# Designing a minibinder against a cupin barrel

The target is a cupin 2 conserved barrel domain-containing protein from the bacterium Novosphingobium. Its binding site combines beta strands, which carry several aromatic and aliphatic side chains, with surrounding loops that offer both nonpolar surface and hydrogen-bonding groups.

Target sequence: MPKVRITTPEEKPWQVSGERVETDLSRQIQPDGGPWSAYKIREPGSETELQLVELRFHPGEVTELHCHDEDELIYILEGSMLINNRELKAGTTVYLGGGVFYGFTAGPEGLHFLNFRGHIDNSFHLPGRRKIVDTSVSH

The starting design was a minibinder of 82 residues that met this site through its third and fourth helices and nearby loops.

Starting binder sequence: DDDDLDDLSDDDRALARRIVKAVTENDEDELAEAISGYDLPLEFSDKQYRKTAKTILRVFKEYGITDFIANDVADLMIRMLV

All structures and binding changes here came from a model's predictions, not from measurements. Each candidate added a mutation to the current lead, meaning the best design up to that point, and was compared with it.

## Along helix 4

The first candidate changed isoleucine 78 to valine in helix 4, which was computed to be unfavorable. Ile78 had rested against the target's Tyr39, whereas valine, one carbon shorter, found no lasting partner, and the binder took up a different pose. The extra reach of isoleucine may have helped seat the helix. The starting design remained the current lead.

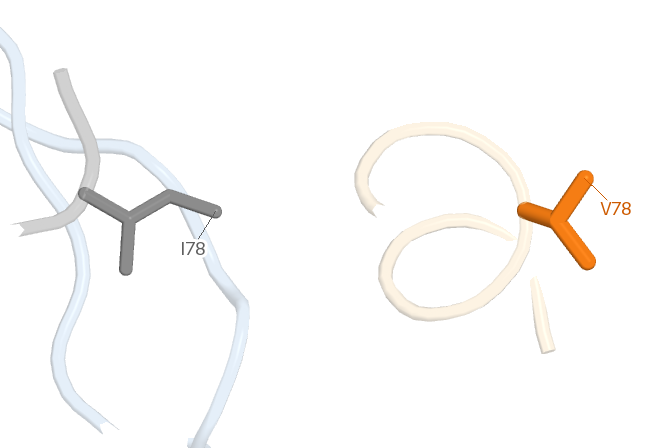
Isoleucine 78 to valine, with the old binder laid onto the new pose, the old side chain gray and the new one orange; target residues, blue in the close-ups, are too distant to be drawn here. Dashes in these pictures mark polar contacts in a single prediction; only those that persist from model to model count as bonds in the text.

Changing aspartate 72 to tyrosine, earlier in the same helix, was expected to reduce affinity sharply. Asp72 had sat against the target's Thr23, and with tyrosine the model could no longer place the binder reliably. A bulky, neutral ring may have been a poor substitute for a small acid beside this polar residue.

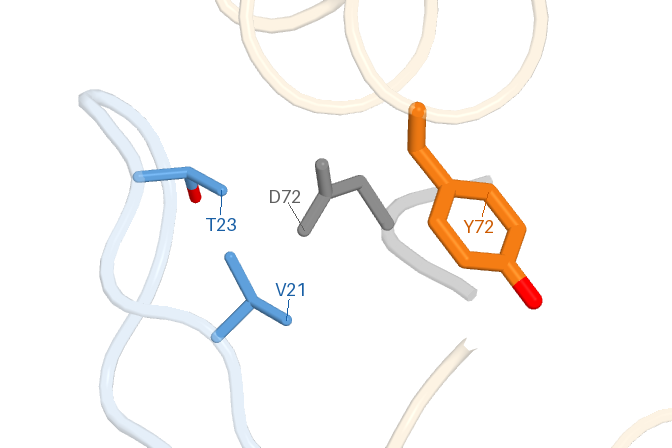
Aspartate 72 to tyrosine, overlaid on the current lead's pose near the target's Val21 and Thr23.

Mutating methionine 80 to glutamate, near the end of helix 4, made the design far less likely to bind, by the model. Met80 had contacted the target's Phe124 while its backbone hydrogen-bonded to the target's Arg117. The candidate had no dependable bound structure. Glutamate has the same backbone, so the likelier problem was a charge where a flexible, nonpolar chain had met an aromatic ring.

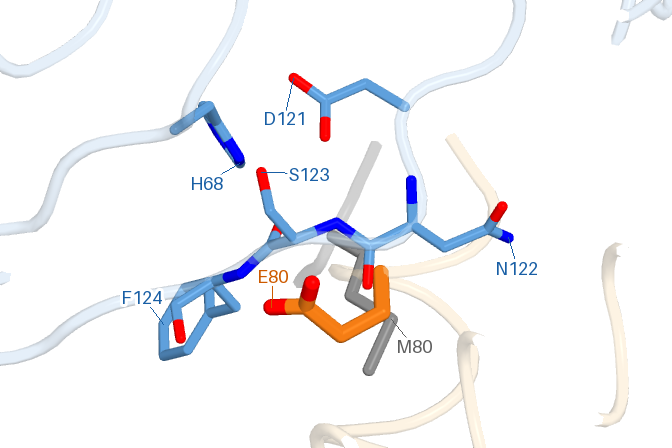
Methionine 80 to glutamate, overlaid on the current lead's pose beside the target's His68 and Asp121 through Phe124.

## Helix 3 and the binder's loops

In helix 3, glutamine 48 to arginine was computed to be strongly unfavorable. Gln48 had lain against the target's Ile120 and made a backbone hydrogen bond to the target's Asn122. With arginine, the binder's position became uncertain, perhaps because a longer, charged side chain was hard to accommodate against this loop.

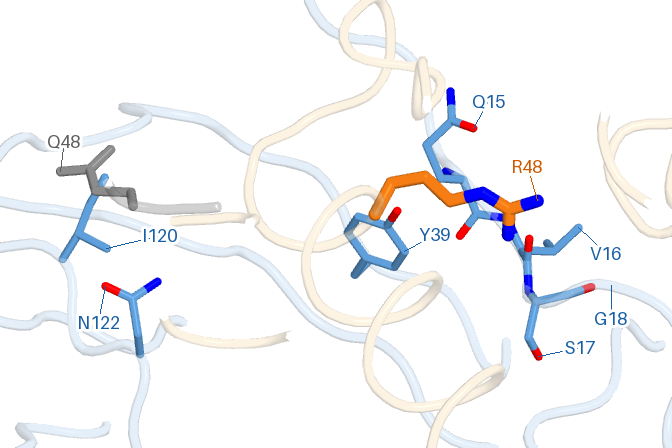
Glutamine 48 to arginine, overlaid on the current lead's pose among target residues including Tyr39, Ile120 and Asn122.

The next candidate changed phenylalanine 44 to serine, in the loop before helix 3, and was expected to reduce affinity greatly. Phe44 had also leaned on the target's Ile120, and no convincing complex emerged without it. A small, polar serine probably could not cover that hydrophobic side chain as a ring did.

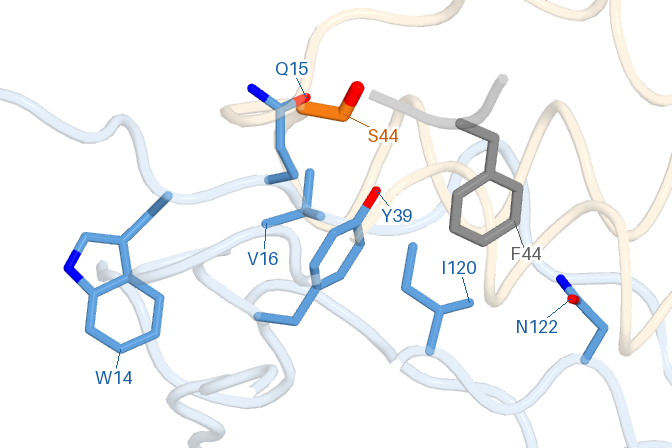
Phenylalanine 44 to serine, overlaid on the current lead's pose with target residues including Tyr39, Ile120 and Asn122.

At the binder's C terminus, valine 82 to glutamate left the design less likely to bind, by the model. Val82 had touched the target's Phe104, with its backbone hydrogen-bonded to the target's Tyr102 and Asn115. The candidate could not be positioned with confidence. Drawing a charged side chain out of water into aromatic surroundings is costly, which may explain the loss.

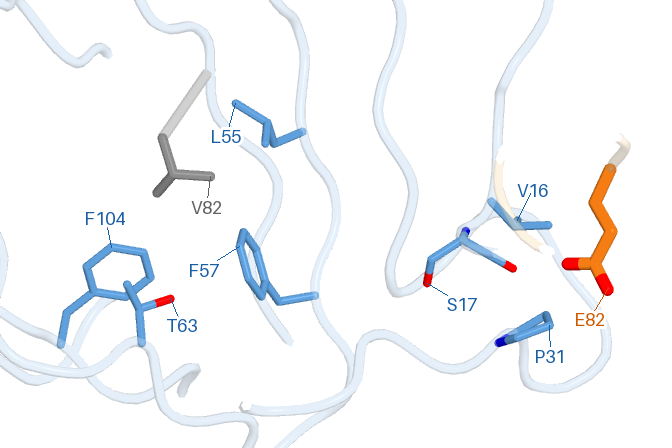
Valine 82 to glutamate, overlaid on the current lead's pose near target residues including Leu55, Phe57 and Phe104.

Back in helix 3, arginine 58 to serine was computed to be highly unfavorable. Arg58 had hydrogen-bonded to the target at His125 and the backbone of Phe124, and the serine candidate gave no trustworthy pose. Serine can also donate a hydrogen bond, but it was probably too short to span the same gap.

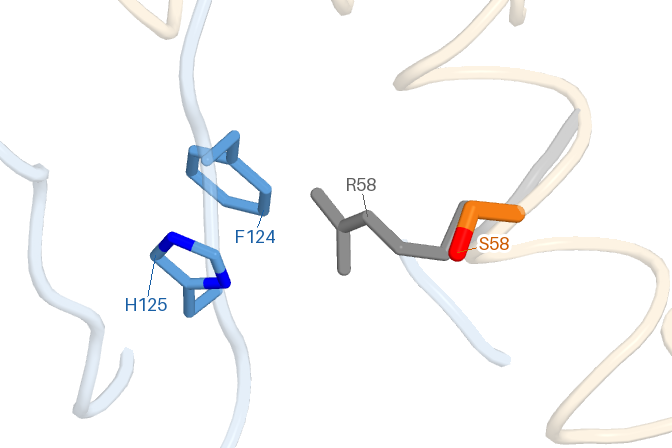
Arginine 58 to serine, overlaid on the current lead's pose opposite the target's Phe124 and His125.

Changing phenylalanine 44 to tyrosine made binding much less likely, by the model. The mutation kept the ring that had met the target's Ile120 and added only a hydroxyl, yet the binder's placement became unreliable. The contacts did not explain so large an effect. The starting design was still the current lead.

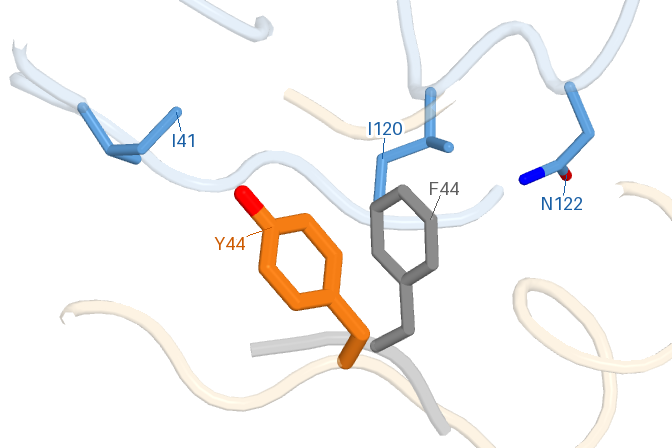
Phenylalanine 44 to tyrosine, overlaid on the current lead's pose near the target's Ile41, Ile120 and Asn122.

## The two helices and the C terminus

Aspartate 72 to lysine, in helix 4, was expected to reduce affinity substantially. In place of the complex in which Asp72 met the target's Thr23, the model offered only an uncertain arrangement. Like tyrosine, lysine both enlarged the side chain and removed its negative charge, so either size or charge could have been responsible.

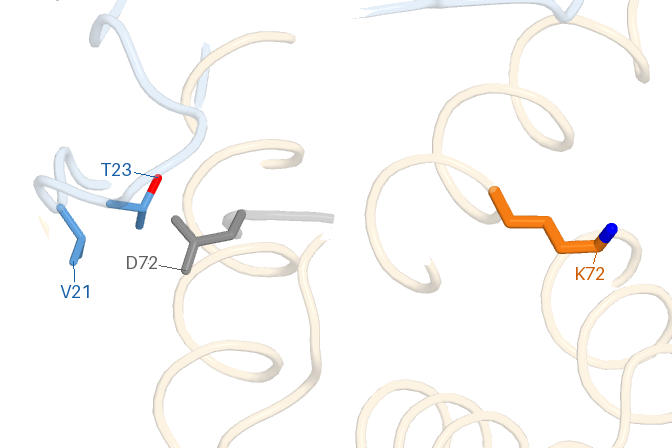
Aspartate 72 to lysine, overlaid on the current lead's pose beside the target's Val21 and Thr23.

Valine 82 to isoleucine, at the C terminus, was expected to enhance affinity. Where valine had reached the target's Phe104, isoleucine also met the target's Leu55 and Phe57, suggesting that the extra carbon filled a hydrophobic pocket more completely. Its backbone kept the hydrogen bond to the target's Asn115 but not the one to Tyr102.

Elsewhere, the binder's Leu42 came against the target's Ile41, and the binder's Asn71 hydrogen-bonded to the backbone of the target's Glu19. The binder's Leu81 lost its backbone bond to the target's Arg117. This candidate became the current lead.

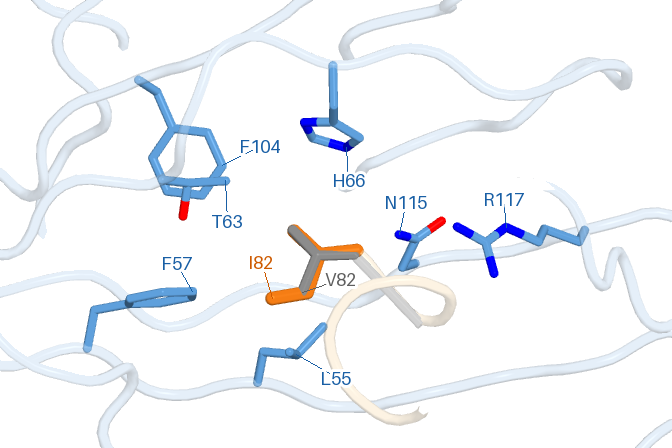
Valine 82 to isoleucine, among target residues including Leu55, Phe57, Phe104 and Asn115.

In helix 3, tyrosine 63 to glutamine was computed to be favorable. In the current lead, Tyr63 had contacted the target's Leu126 and Arg130 and hydrogen-bonded to the target's backbone at Leu126 and Pro127. Glutamine retained only the contact against Leu126. Meanwhile, the binder's Leu81 recovered its backbone bond to the target's Arg117, and the binder's Asn71 let go of the target's Glu19.

The thinner local contacts did not account for the gain, though a slimmer side chain may have let the rest of the binder settle. Gln63 was carried forward with Ile82.

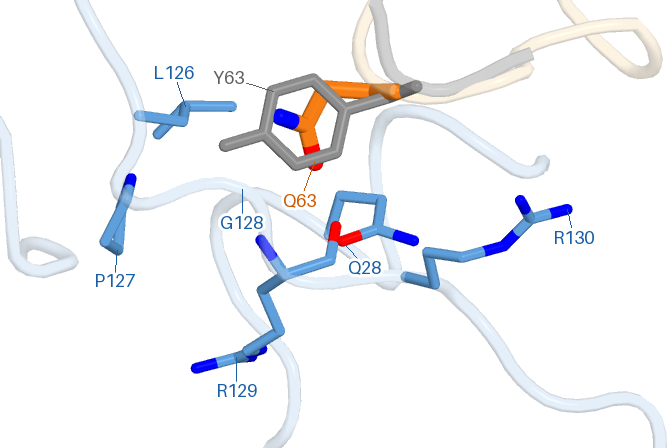
Tyrosine 63 to glutamine, beside the target's Gln28 and Leu126 through Arg130.

Changing lysine 47 to arginine, toward the other end of helix 3, made the design less likely to bind, by the model. Lys47 had lain along the target's Glu47 and formed a salt bridge with it. Arginine preserved the salt bridge but lost the close packing, and the binder shifted. Its broader tip may have fitted this particular pose less neatly, and lysine stayed.

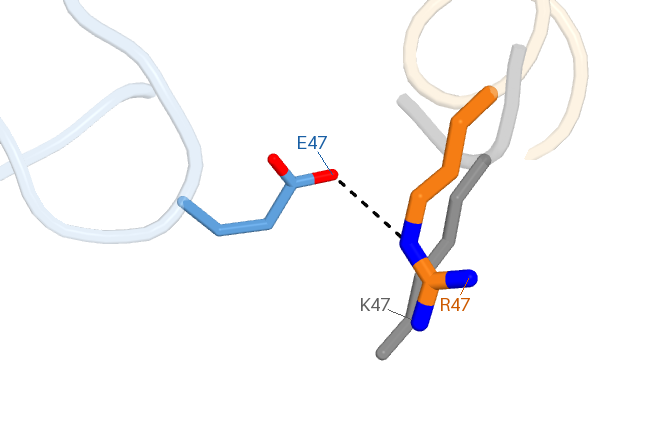
Lysine 47 to arginine on the binder, facing the target's Glu47.

Aspartate 72 to arginine was computed to be very unfavorable. In the current lead, Asp72 hydrogen-bonded to the target's Thr23 and nestled against both that residue and the target's Leu25. Arginine left the complex poorly defined. Together with the tyrosine and lysine results, this suggested that a short, acidic hydrogen-bond acceptor suited the spot, without showing which property mattered most.

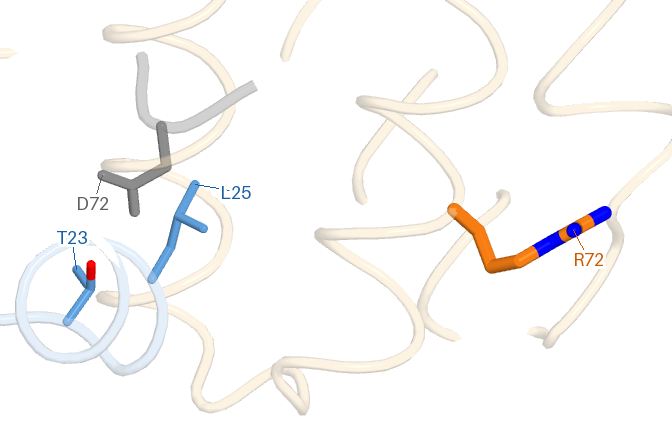
Aspartate 72 to arginine, overlaid on the current lead's pose near the target's Thr23 and Leu25.

## The loop before helix 3 and the helices beyond it

Phenylalanine 44 to tyrosine was tried again, now alongside Gln63 and Ile82, and was computed to be neutral. Tyrosine met the target's Ile120 just as phenylalanine had. The same mutation had been very costly in the starting design, so the rest of the interface apparently determined whether the hydroxyl was tolerated. The current lead kept Phe44.

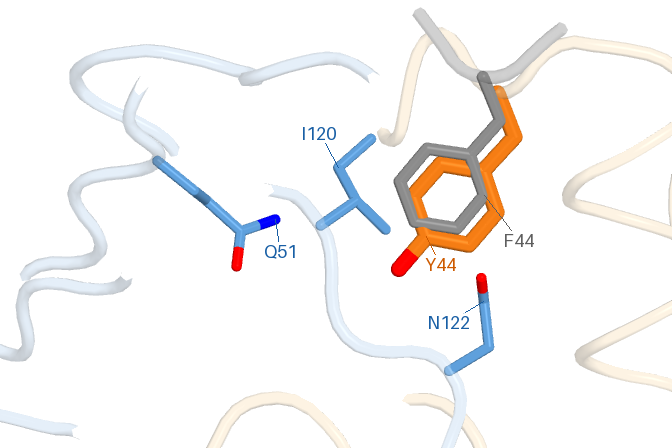
Phenylalanine 44 to tyrosine, with the target's Gln51, Ile120 and Asn122.

Mutating arginine 58 to proline, within helix 3, was expected to reduce affinity severely. It removed the side chain that bonded to the target's His125 and Phe124 backbone, and the model found no reliable way to seat the binder. As with serine, losing those bonds was a plausible cause. Proline also lacks a backbone amide hydrogen and may have distorted the helix.

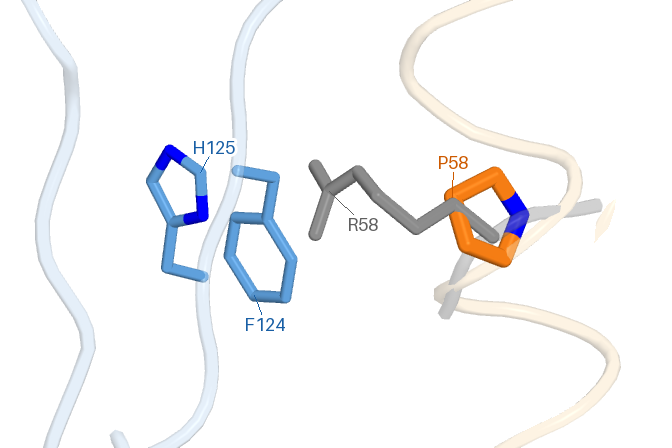
Arginine 58 to proline, overlaid on the current lead's pose opposite the target's Phe124 and His125.

Proline 41 to glycine, in the loop before helix 3, made the design more likely to bind, by the model. Proline had pressed against the target's Gln15, while glycine only grazed the target's Gln15 and Ile41. Next door, however, the binder's Leu40 gained a backbone hydrogen bond to the target's Tyr39. Swapping a rigid residue for a flexible one plausibly let the loop turn toward that strand. Gly41 joined Gln63 and Ile82 in the current lead.

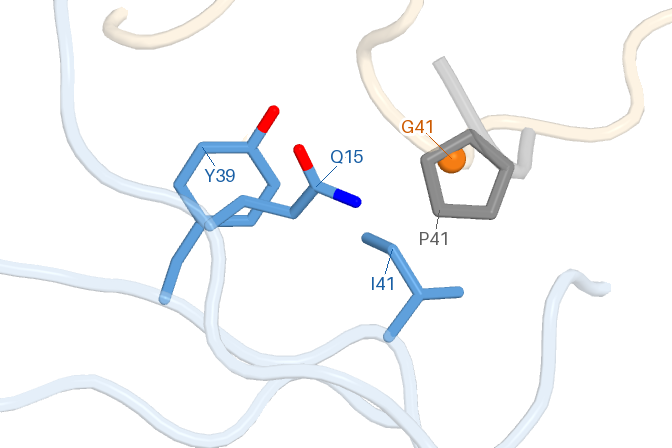
Proline 41 to glycine, near the target's Gln15, Tyr39 and Ile41.

On this background, lysine 47 to arginine was expected to leave affinity about unchanged. Arginine again kept the salt bridge to the target's Glu47 while giving up lysine's packing. That trade had no clear cost this time, so the earlier penalty may have reflected the shift in pose. Lys47 was retained.

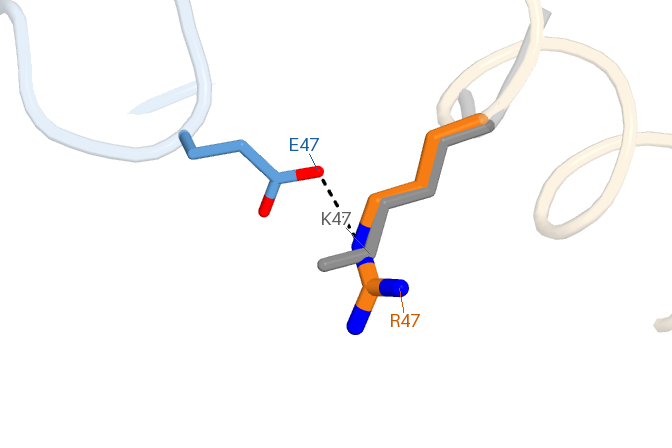
Lysine 47 to arginine on the binder, beside the target's Glu47.

In helix 4, asparagine 71 to glutamine left the design about as likely to bind, by the model. Asn71 had no consistent partner in the current lead, and the longer glutamine merely brushed the target's Gly18. The binder also gained contacts from Phe60 to the target's Leu25 and from Ile65 to the target's Asp24, plus a backbone hydrogen bond from its Thr66 to that aspartate. These brought no clear predicted benefit, and the mutation was not kept.

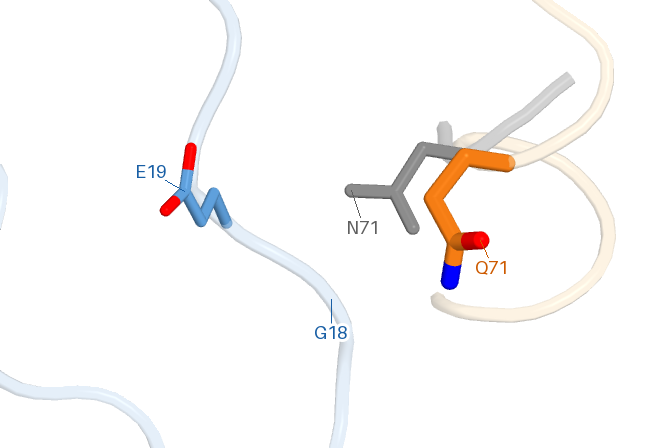
Asparagine 71 to glutamine, next to the target's Gly18 and Glu19.

With Gly41 now in the same loop, phenylalanine 44 to tyrosine was computed to make little difference. Either ring lay against the target's Ile120, and the hydroxyl added no new interaction. Phe44 stayed in place.

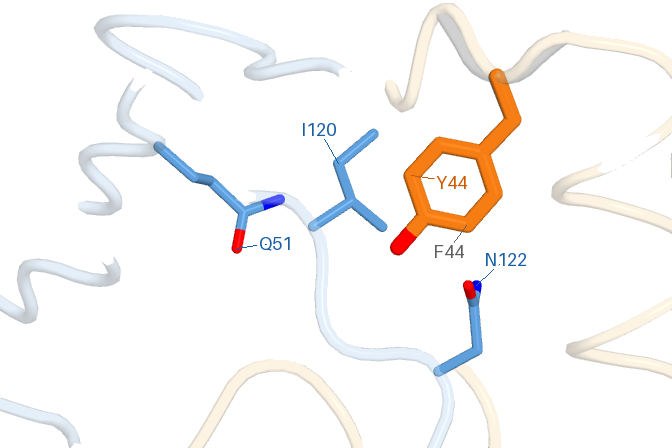
Phenylalanine 44 to tyrosine, shown near the target's Gln51, Ile120 and Asn122.

## The whole interface

The best design overall carried valine 82 to isoleucine, tyrosine 63 to glutamine and proline 41 to glycine. By the model, it was far more likely to bind than the starting design, and its interface was predicted with confidence.

Final binder sequence: DDDDLDDLSDDDRALARRIVKAVTENDEDELAEAISGYDLGLEFSDKQYRKTAKTILRVFKEQGITDFIANDVADLMIRMLI

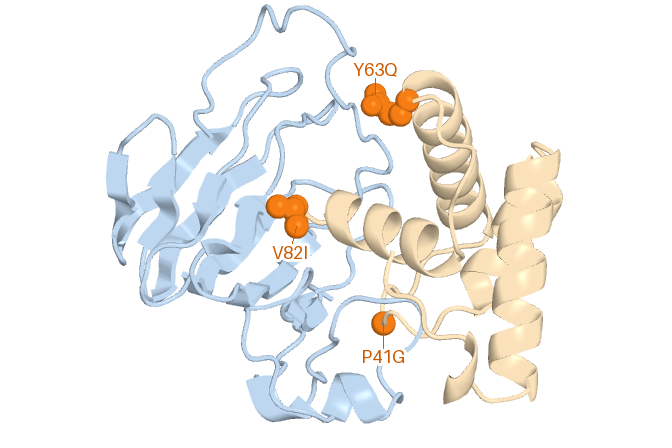
The final complex, with the target pale blue, the binder pale orange and the side chains that differ from the start shown as orange spheres.

At the binder's C-terminal end, the predictions favored nonpolar side chains with enough reach: Ile82 against the target's Leu55, Phe57 and Phe104, Met80 against its Phe124, and Ile78 against its Tyr39. The backbone of binder residues 80 to 82 supplied the hydrogen bonds, reaching the target's Tyr102, Asn115 and Arg117.

Along the target's loop from Ile120 to His125, they favored an aromatic ring at binder position 44, glutamine at 48 and the long hydrogen-bond donor arginine at 58. Elsewhere on the binder, they preferred aspartate at 72, glycine over proline at 41, and glutamine over tyrosine at 63. Phenylalanine at 44 and lysine at 47 were the safer choices, since tyrosine and arginine, respectively, were neutral at best.

The predictions argued against putting glutamate at binder positions 80 or 82, shortening Ile78, placing serine at 44 or arginine at 48, replacing Arg58 with serine or proline, and exchanging Asp72 for a large aromatic or positively charged residue.